# Designing a minibinder against a rubrerythrin domain

A helical surface that mixes greasy and charged side chains poses a chemical problem: a binder must cover the hydrocarbon without stranding polar groups away from water. The target here, a rubrerythrin diiron-binding domain-containing protein from Eubacteriales, offered such a surface to an 89-residue minibinder. Every structure and binding outcome below came from prediction, and none was measured.

Target sequence: METSVPQKLEVYINAELEKAALYRELAKIAPSETARKILLEFANDGQFHLDEFKRIYRSMTGNSYNPEVQPVYLTKPYQDILGKLVLDESGDFRKYEEQYLDTSQNSPLKNAYYRAKTDSNVHALRLLYLLSE

Starting binder: MSDDDERDEEAEAMREDLAEFIENLKKILKSPNPPNDPEKLKFFEQFLKDQYKVVELEAEEFDVDVSEELELIEDVLKEVKKKKKKAKK

Folding the sequences together gives this model.
């Protein structure tokens, strides 16, 4: 039995919230102003994605889904966390792409998946650039 | 706009996104500080595998020929795998 769209949205909202919080904490220890600005941009993109998913969730269910972010503690070196984030963003690109392709044309949900998949792909690419500095 | 027109536009958007990705991939490969550490090469390898899978999914969905683009991704994957083996030593 397949997971419902609202159930998937809960998972995506949780993931984007956690990722945005991680990017904000990582930016505090970024080795350059350029890296800090990039990581904050990614946090803001994640916030945009989860806000769009929350709006759609409310539209579909009549209820709000507002999970609390858990505290983020950086327990690994900066470079290791960036590498993990490459994997996470690349995986998100693939997951959101699959949802995008499965979603009906001309819908707010398809647009939200398009933005999320496109941003996730760009994020993975730019994290690879940061790792190459 | 008909359903066929909408799918043609979506397929064209897919091909444009793919072309942009290939251009950016070439830029990474020409970077003055390319990754040569086994862990960074591992991340790059997984990134390329995920890209390959997405291209396959889109080609299947839109019934388009992406053999040229898949070959480019495969060539880069081969180079990354070679570098990864050398870096492990």
């Amino acid at each position: 039995m397949e997971t419902s769209v609202p159930q998937k949205l809960e998972v995506y909202i949780n993931a984007e919230l956690e990722k945005a919080a991680l990017y904000r904490e990582l930016a505090k220890i970024a080795p350059s102003e350029t890296a800090r600005k990039i990581l904050l941009e990614f946090a803001n993109d994640g916030q945009f994605h989860l806000d769009e998913f929350k709006r759609i969730y409310r539209s579909m269910t009549g209820n709000s889904y507002n999970p609390e972010v858990q505290p983020v503690y950086l327990t690994k070196p900066y470079q290791d966390i960036l590498g993990k984030l490459v994997l996470d963003e690349s995986g998100d690109f693939r997951k959101y792409e699959e949802q995008y392709l499965d979603t009906s044309q001309n819908s707010p949900l398809k647009n939200a998946y398009y933005r999320a998949k496109t941003d996730s792909n760009v994020h993975a690419l730019r994290l690879l650039y940061l790792l190459s500095e | 706009m008909s359903d066929d027109d909408e799918r043609d536009e979506e397929a064209e958007a897919m091909r444009e996104d793919l072309a942009e990705f290939i251009e950016n991939l070439k830029k990474i490969l020409k970077s003055p500080n390319p990754p040569n550490d086994p862990e960074k090469l591992k991340f790059f390898e997984q990134f390329l595998k995920d890209q390959y899978k997405v291209v396959e999914l889109e080609a299947e969905e839109f019934d388009v020929d992406v053999s040229e683009e898949l070959e480019l991704i495969e060539d880069v994957l081969k180079e990354v795998k070679k570098k990864k083996k050398k870096a492990k030593k």

In the starting model, the binder's second helix supplied most of the contacts. Its Phe43, Phe44 and Phe47 covered a patch that included the target's Val86, Leu87, Leu125 and Leu128, while its Asp50 paired with the target's Arg94. In each round, a script placed mutations in the best binder so far, called the incumbent.

## Round 1

E6Y and V54H gave a binder predicted to be far looser than the incumbent, the starting design. Binder Glu6 had hydrogen-bonded to the target's Asn106, and Val54 had rested against the target's Phe93, Arg94 and Glu97. The variant could not be placed reliably. Histidine may have crowded the valine's seat, but either mutation could have been responsible.

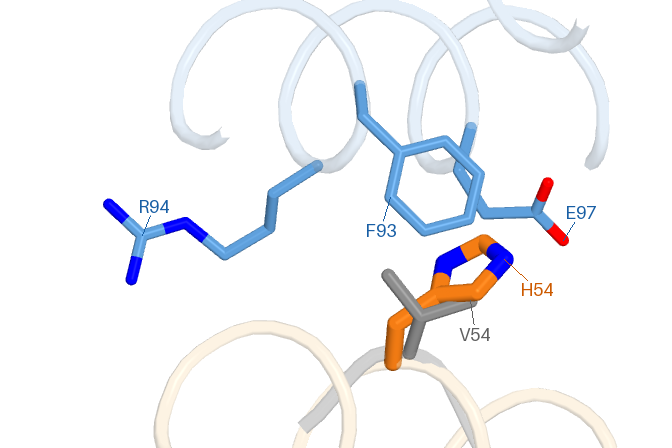
V54H laid onto the earlier design's pose by target Phe93, Arg94 and Glu97, with the old side chain gray, the new one orange and the target's residues blue. Only one of the repeated predictions is pictured each time, with dashes for its possible hydrogen bonds; the text goes by what most predictions agree on, which may be fewer bonds.

## Round 2

F43N and F62Y made what was likely a better binder, and both were carried forward. Binder Phe43 had covered the target's Gly83, Val86 and Leu87. Asparagine kept the Leu87 contact and hydrogen-bonded to the backbone of Gly83, which has no side chain to shield it. Binder Tyr62 touched the target's Leu101, as phenylalanine had. The credit could not be divided.

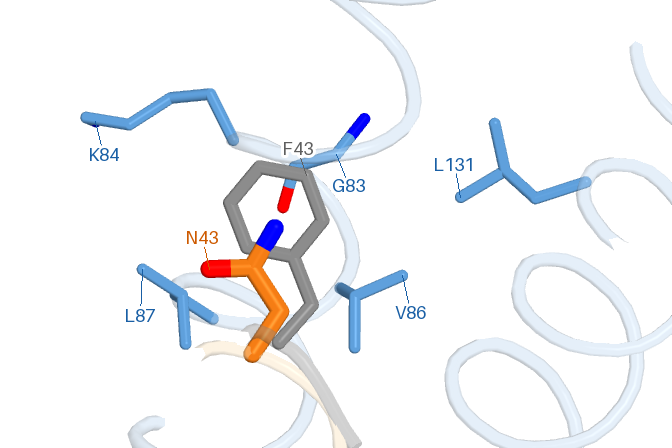
F43N near target Gly83, Val86 and Leu87.

## Round 3

The takeaway for Q51K and K53Y was that predicted binding improved, and this became the incumbent. Binder Lys51 preserved glutamine's contacts with the target's Phe93 and Asn121. Binder Lys53 had held its positive charge near the target's Arg94, whereas tyrosine lay against Arg94 and Glu98 and hydrogen-bonded to the latter. Trading repulsion for a hydrogen bond plausibly helped.

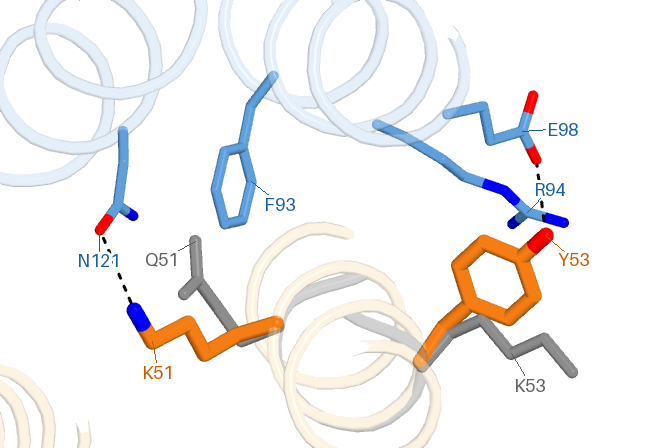
K53Y and Q51K with target Phe93, Arg94, Glu98 and Asn121.

## Round 4

Introducing N24D, F47L, D50Q and E61K sharply decreased predicted affinity. Binder Leu47 retained the target's Ala124 and Leu125 but lost Ser90 and Leu128. Binder Gln50 reduced the salt bridge with target Arg94 to a hydrogen bond and let go of Ser90. Binder Asp24 exchanged target Tyr129 for a salt bridge with Arg126, and binder Lys61 bonded to the backbone of target Leu101. Central losses may have outweighed these peripheral gains.

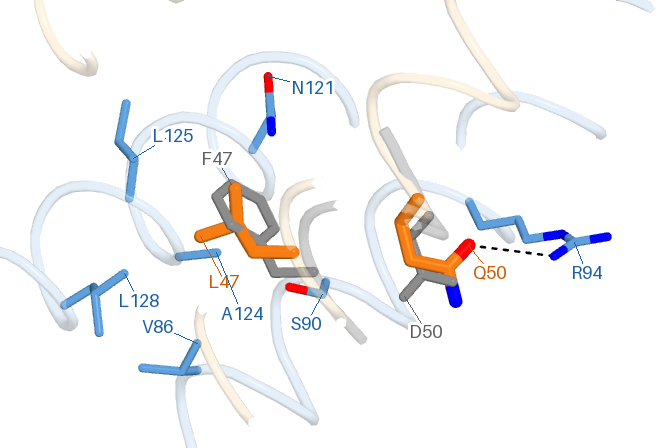
F47L and D50Q among target Ser90, Arg94, Ala124, Leu125 and Leu128.

## Round 5

With I28Y and F44Y, the binder was expected to bind much less strongly. Binder Ile28 had touched the target's Leu128 and Tyr129, but tyrosine reached only Tyr129. Binder Tyr44 still met target Leu128, with no hydrogen bond to the target for its hydroxyl. Added bulk and polarity may have suited this greasy patch poorly.

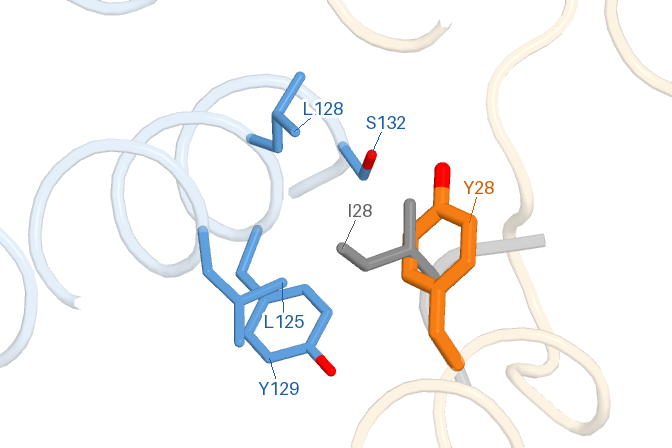
I28Y beside target Leu125, Leu128 and Tyr129.

## Round 6

Put simply, I28E and N43D made the modelled binder stick less tightly. Binder Glu28 gave up isoleucine's contacts with the target's Leu128 and Tyr129. Binder Asp43 lay on target Gly83, Val86 and Leu87 but lost the backbone hydrogen bond. A carboxylate ordinarily cannot donate such a bond and is costly to strip of water, which could explain the decline.

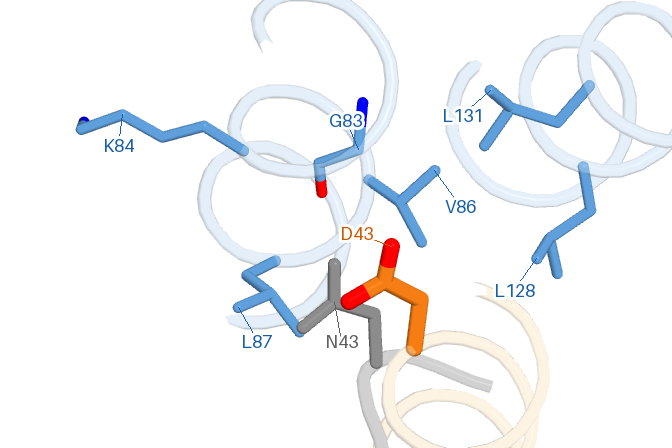
N43D against target Gly83, Val86 and Leu87.

## Round 7

N43R and E61N left the binder likely on par with the incumbent, which stayed. Binder Arg43 lost the hydrogen bond to the target's Gly83 but lay against it and Leu87, perhaps because a long side chain can offer hydrocarbon while keeping its charge in water. Binder Asn61 touched target Leu101, as glutamate had.

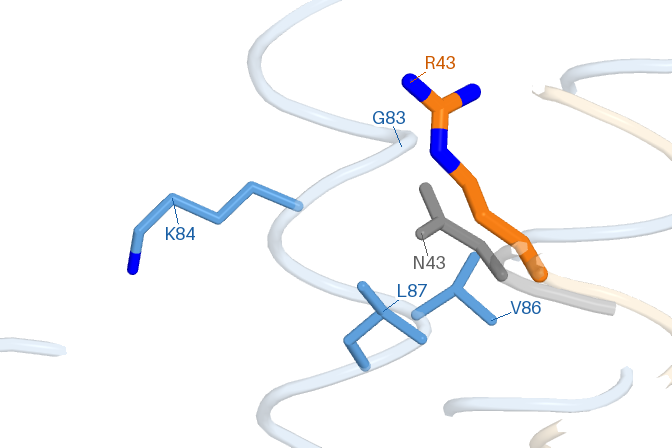
N43R beside target Gly83 and Leu87.

## Round 8

N43V and F47D produced what was likely a poorer binder. Binder Val43 traded the backbone hydrogen bond for packing on the target's Gly83, Val86 and Leu87. Binder Asp47 hydrogen-bonded to target Ser90 and kept Leu128, but abandoned Ala124 and Leu125. A charge in place of a hydrophobic ring seemed the likelier cause.

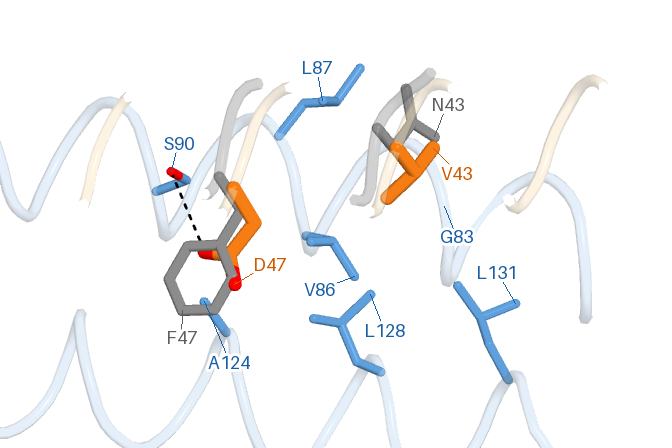
F47D and N43V with target Val86, Leu87, Ser90, Ala124 and Leu128.

## Round 9

For F21H and K51N, the verdict was improved predicted binding, and both were kept. Binder Phe21 had only grazed the target's Asn121 and Leu125, while histidine hydrogen-bonded to the first and packed against the second. Binder Asn51 lost target Phe93 but maintained the bond to Asn121. Two compact polar partners may have suited that amide.

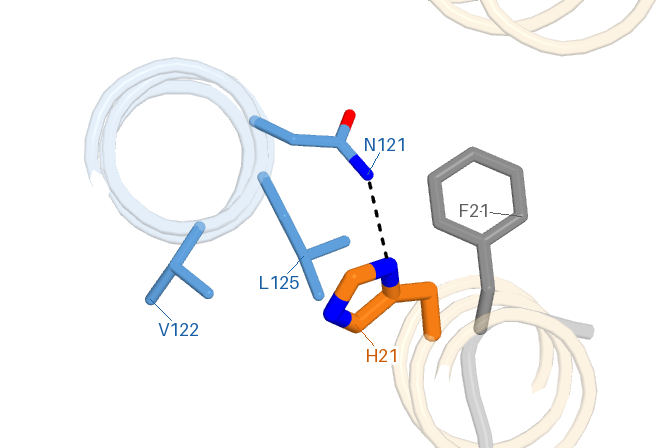
F21H near target Asn121, Val122 and Leu125.

## Round 10

Introducing H21Y and E61M greatly lowered predicted affinity. No dependable bound arrangement emerged to replace the contacts of binder His21 with target Asn121 and Leu125, or of binder Glu61 with target Leu101. Tyrosine might have been too long for the site, but methionine was equally suspect.

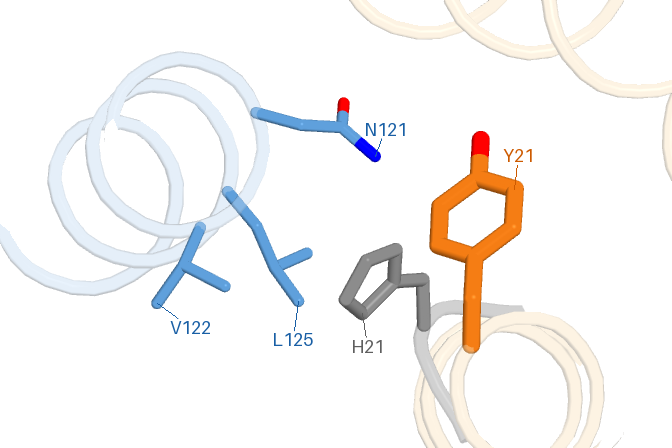
H21Y laid onto the earlier design's pose by target Asn121, Val122 and Leu125.

## Round 11

Given Y53W and E61L, the binder was predicted to bind far less strongly. Again the model found no convincing placement. Tryptophan lacks the hydroxyl that binder Tyr53 could offer the target's Glu98, and leucine put another nonpolar group where binder Glu61 had met target Leu101. Either could have hurt.

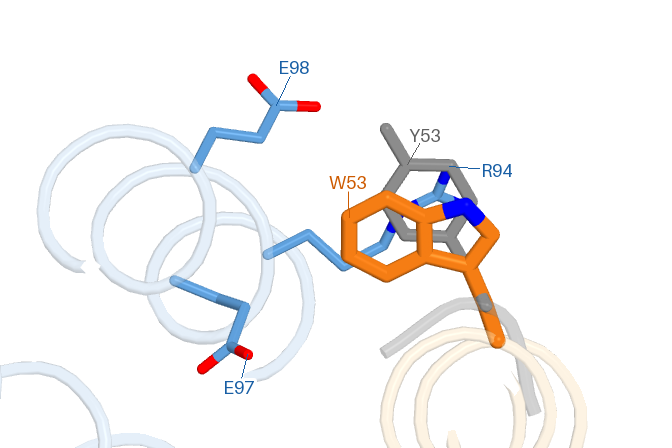
Y53W with target Arg94, Glu97 and Glu98.

## Round 12

In short, P35S and E61M made the binder stick much less tightly in the prediction. Binder Pro35, in the loop, had just brushed the target's Ser132, and serine made no lasting contact. Binder Met61 still touched target Leu101. The contacts did not explain the drop, although removing proline may have loosened the loop.

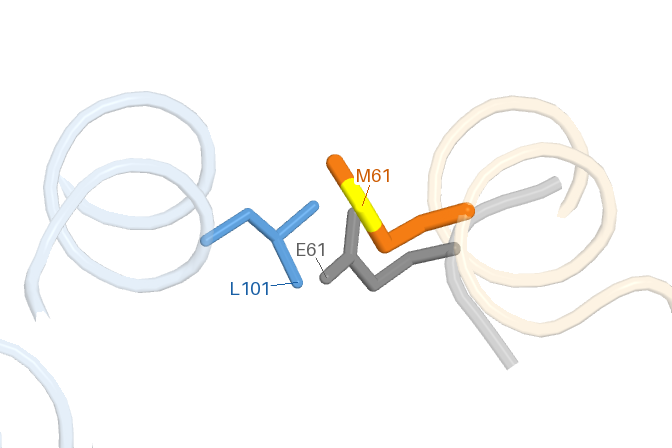
E61M beside target Leu101.

## Round 13

E6L and F47L yielded a binder likely about as tight as the incumbent, and neither was kept. Binder Leu6 lost glutamate's hydrogen bond to the target's Gln105. Binder Leu47 touched target Ser90 and Ala124, where phenylalanine had covered Ala124, Leu125 and Leu128. A smaller hydrophobe was evidently tolerable here, suggesting that F47L alone did not account for round 4.

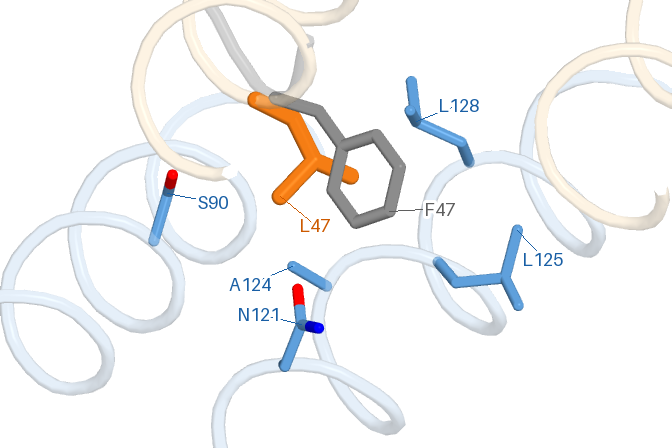
F47L among target Ser90, Ala124, Leu125 and Leu128.

## Round 14

P35Y and Q46H made what was likely a far poorer binder. Binder Tyr35 reached beyond proline's light touch on the target's Ser132, packing against it and Leu128 and bonding to the Leu128 backbone. Binder His46 kept glutamine's contact with target Leu87. However, binder His21 and Leu25 both lost target Leu125, so the new contacts may have come at the expense of the surrounding fit.

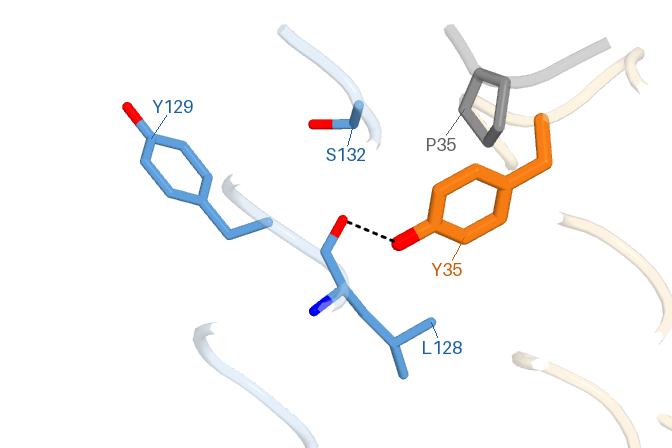
P35Y near target Leu128, Tyr129 and Ser132.

## Round 15

The result for E6D and Y53H was that predicted binding deteriorated. Binder Asp6 lost the bond to the target's Gln105. Binder His53 touched and hydrogen-bonded to target Arg94 but no longer reached Glu98. Since losing the Gln105 bond had been tolerated in round 13, the shorter ring was the more plausible cause.

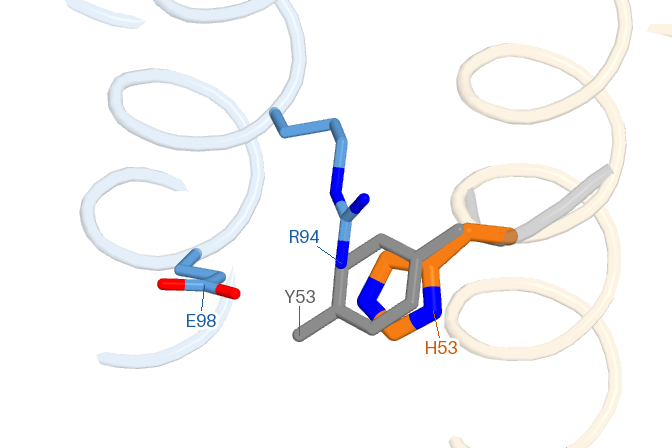
Y53H with target Arg94 and Glu98.

## Round 16

Introducing S31K, P38E, N43L and E61H increased predicted affinity, making a new incumbent. Binder Lys31 reached the backbone of the target's Ser132, where serine had made no stable contact. Binder Leu43 added target Leu87 to asparagine's contacts with Gly83 and Val86, a sensible hydrophobic match. Binder His61 stayed on target Leu101, and binder Glu38, like proline, stayed clear of the target. Binder His21 lost its bond to target Asn121. No single mutation could claim the gain.

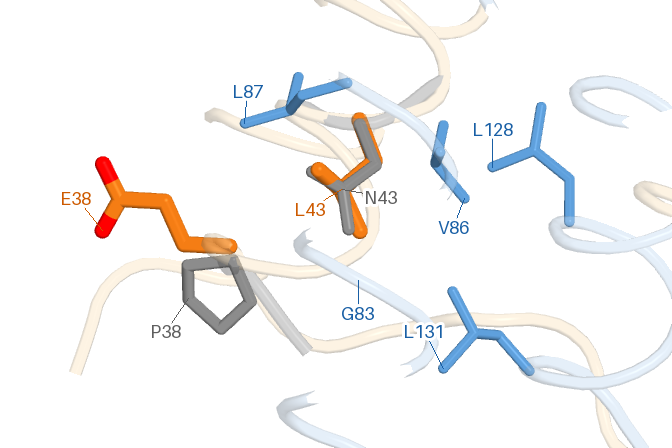
N43L and P38E with target Gly83, Val86, Leu87 and Leu131.

## Round 17

With D50S and N51Q, the binder was expected to bind about as strongly, so the incumbent remained. Binder Ser50 lost the target's Ser90 and replaced the Arg94 salt bridge with a hydrogen bond. Binder Gln51 bonded to target Asn121, as asparagine had. The salt bridge thus appeared dispensable in this setting.

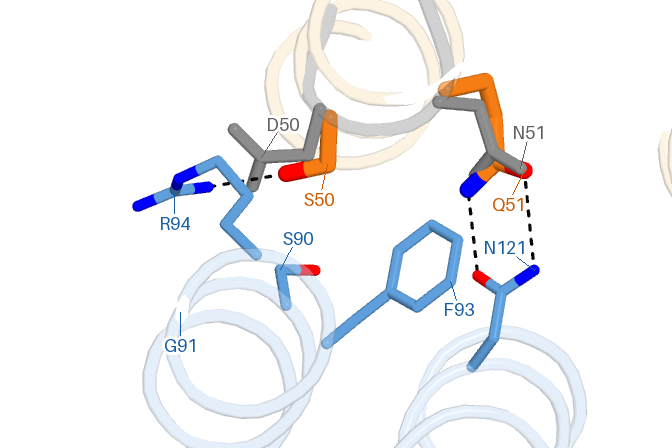
D50S and N51Q near target Ser90, Arg94 and Asn121.

## Round 18

Put simply, L43N and D50S made the binder stick less tightly in the model. Binder Asn43 kept the target's Gly83 and Val86 but lost Leu87. Binder Ser50 touched target Ser90 and Arg94, again with a hydrogen bond replacing the salt bridge. Because D50S had been tolerated alongside N51Q, suspicion fell mainly on losing the leucine.

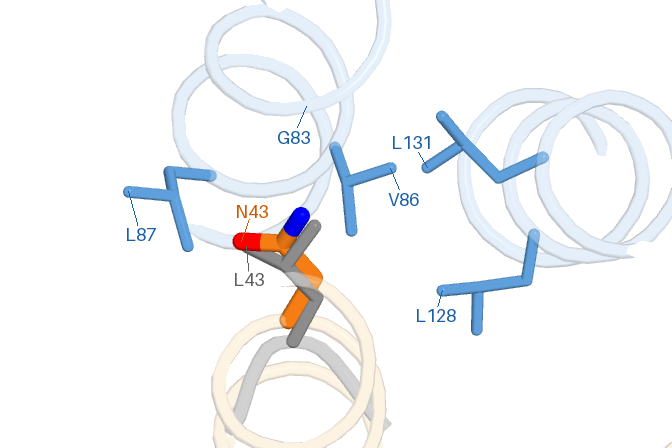
L43N beside target Gly83, Val86 and Leu87.

## What this target wants

The best design came from round 16. It had a confidently modelled interface and was predicted to bind far better than the start, from which it differed by F21H, S31K, P38E, F43L, Q51N, K53Y, E61H and F62Y.

Final binder: MSDDDERDEEAEAMREDLAEHIENLKKILKKPNPPNDEEKLKLFEQFLKDNYYVVELEAEHYDVDVSEELELIEDVLKEVKKKKKKAKK

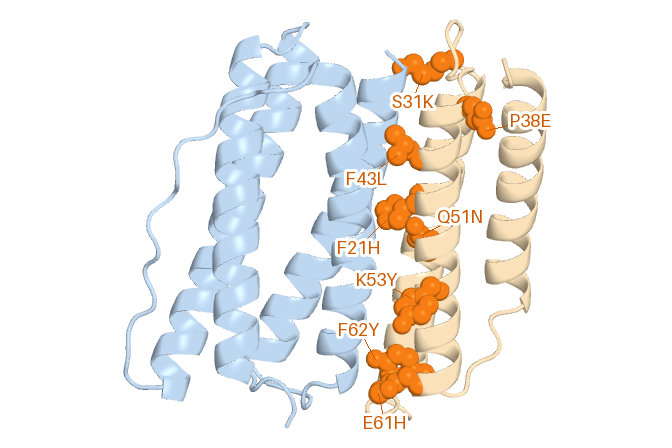
The final complex, with the target pale blue, the binder pale orange and side chains that differ from the start as orange spheres.

Because mutations always came in groups, each preference remained an inference. The predictions favored a hydrophobic face, with binder Leu43 on target Gly83, Val86 and Leu87, and binder Phe44 and Phe47 around target Leu128. Position 43 also accepted asparagine or arginine, and position 47 could accept leucine. From the binder's first helix, His21 and Leu25 covered target Leu125, and Ile28 met target Tyr129.

The polar region favored hydrogen-bonding partners: aspartate, or in one setting serine, at binder position 50 for target Arg94, an amide at 51 for target Asn121, and tyrosine at 53 to span target Arg94 and Glu98. Compact binder Val54 sat against target Phe93, Arg94 and Glu97. Beside target Leu101, the predictions favored binder Tyr62 together with histidine, glutamate or asparagine at 61.

The predictions argued against carboxylates at binder positions 28, 43 and 47, larger rings at 21, 28, 53 and 54, methionine, leucine or lysine at 61, and replacing the loop's Pro35.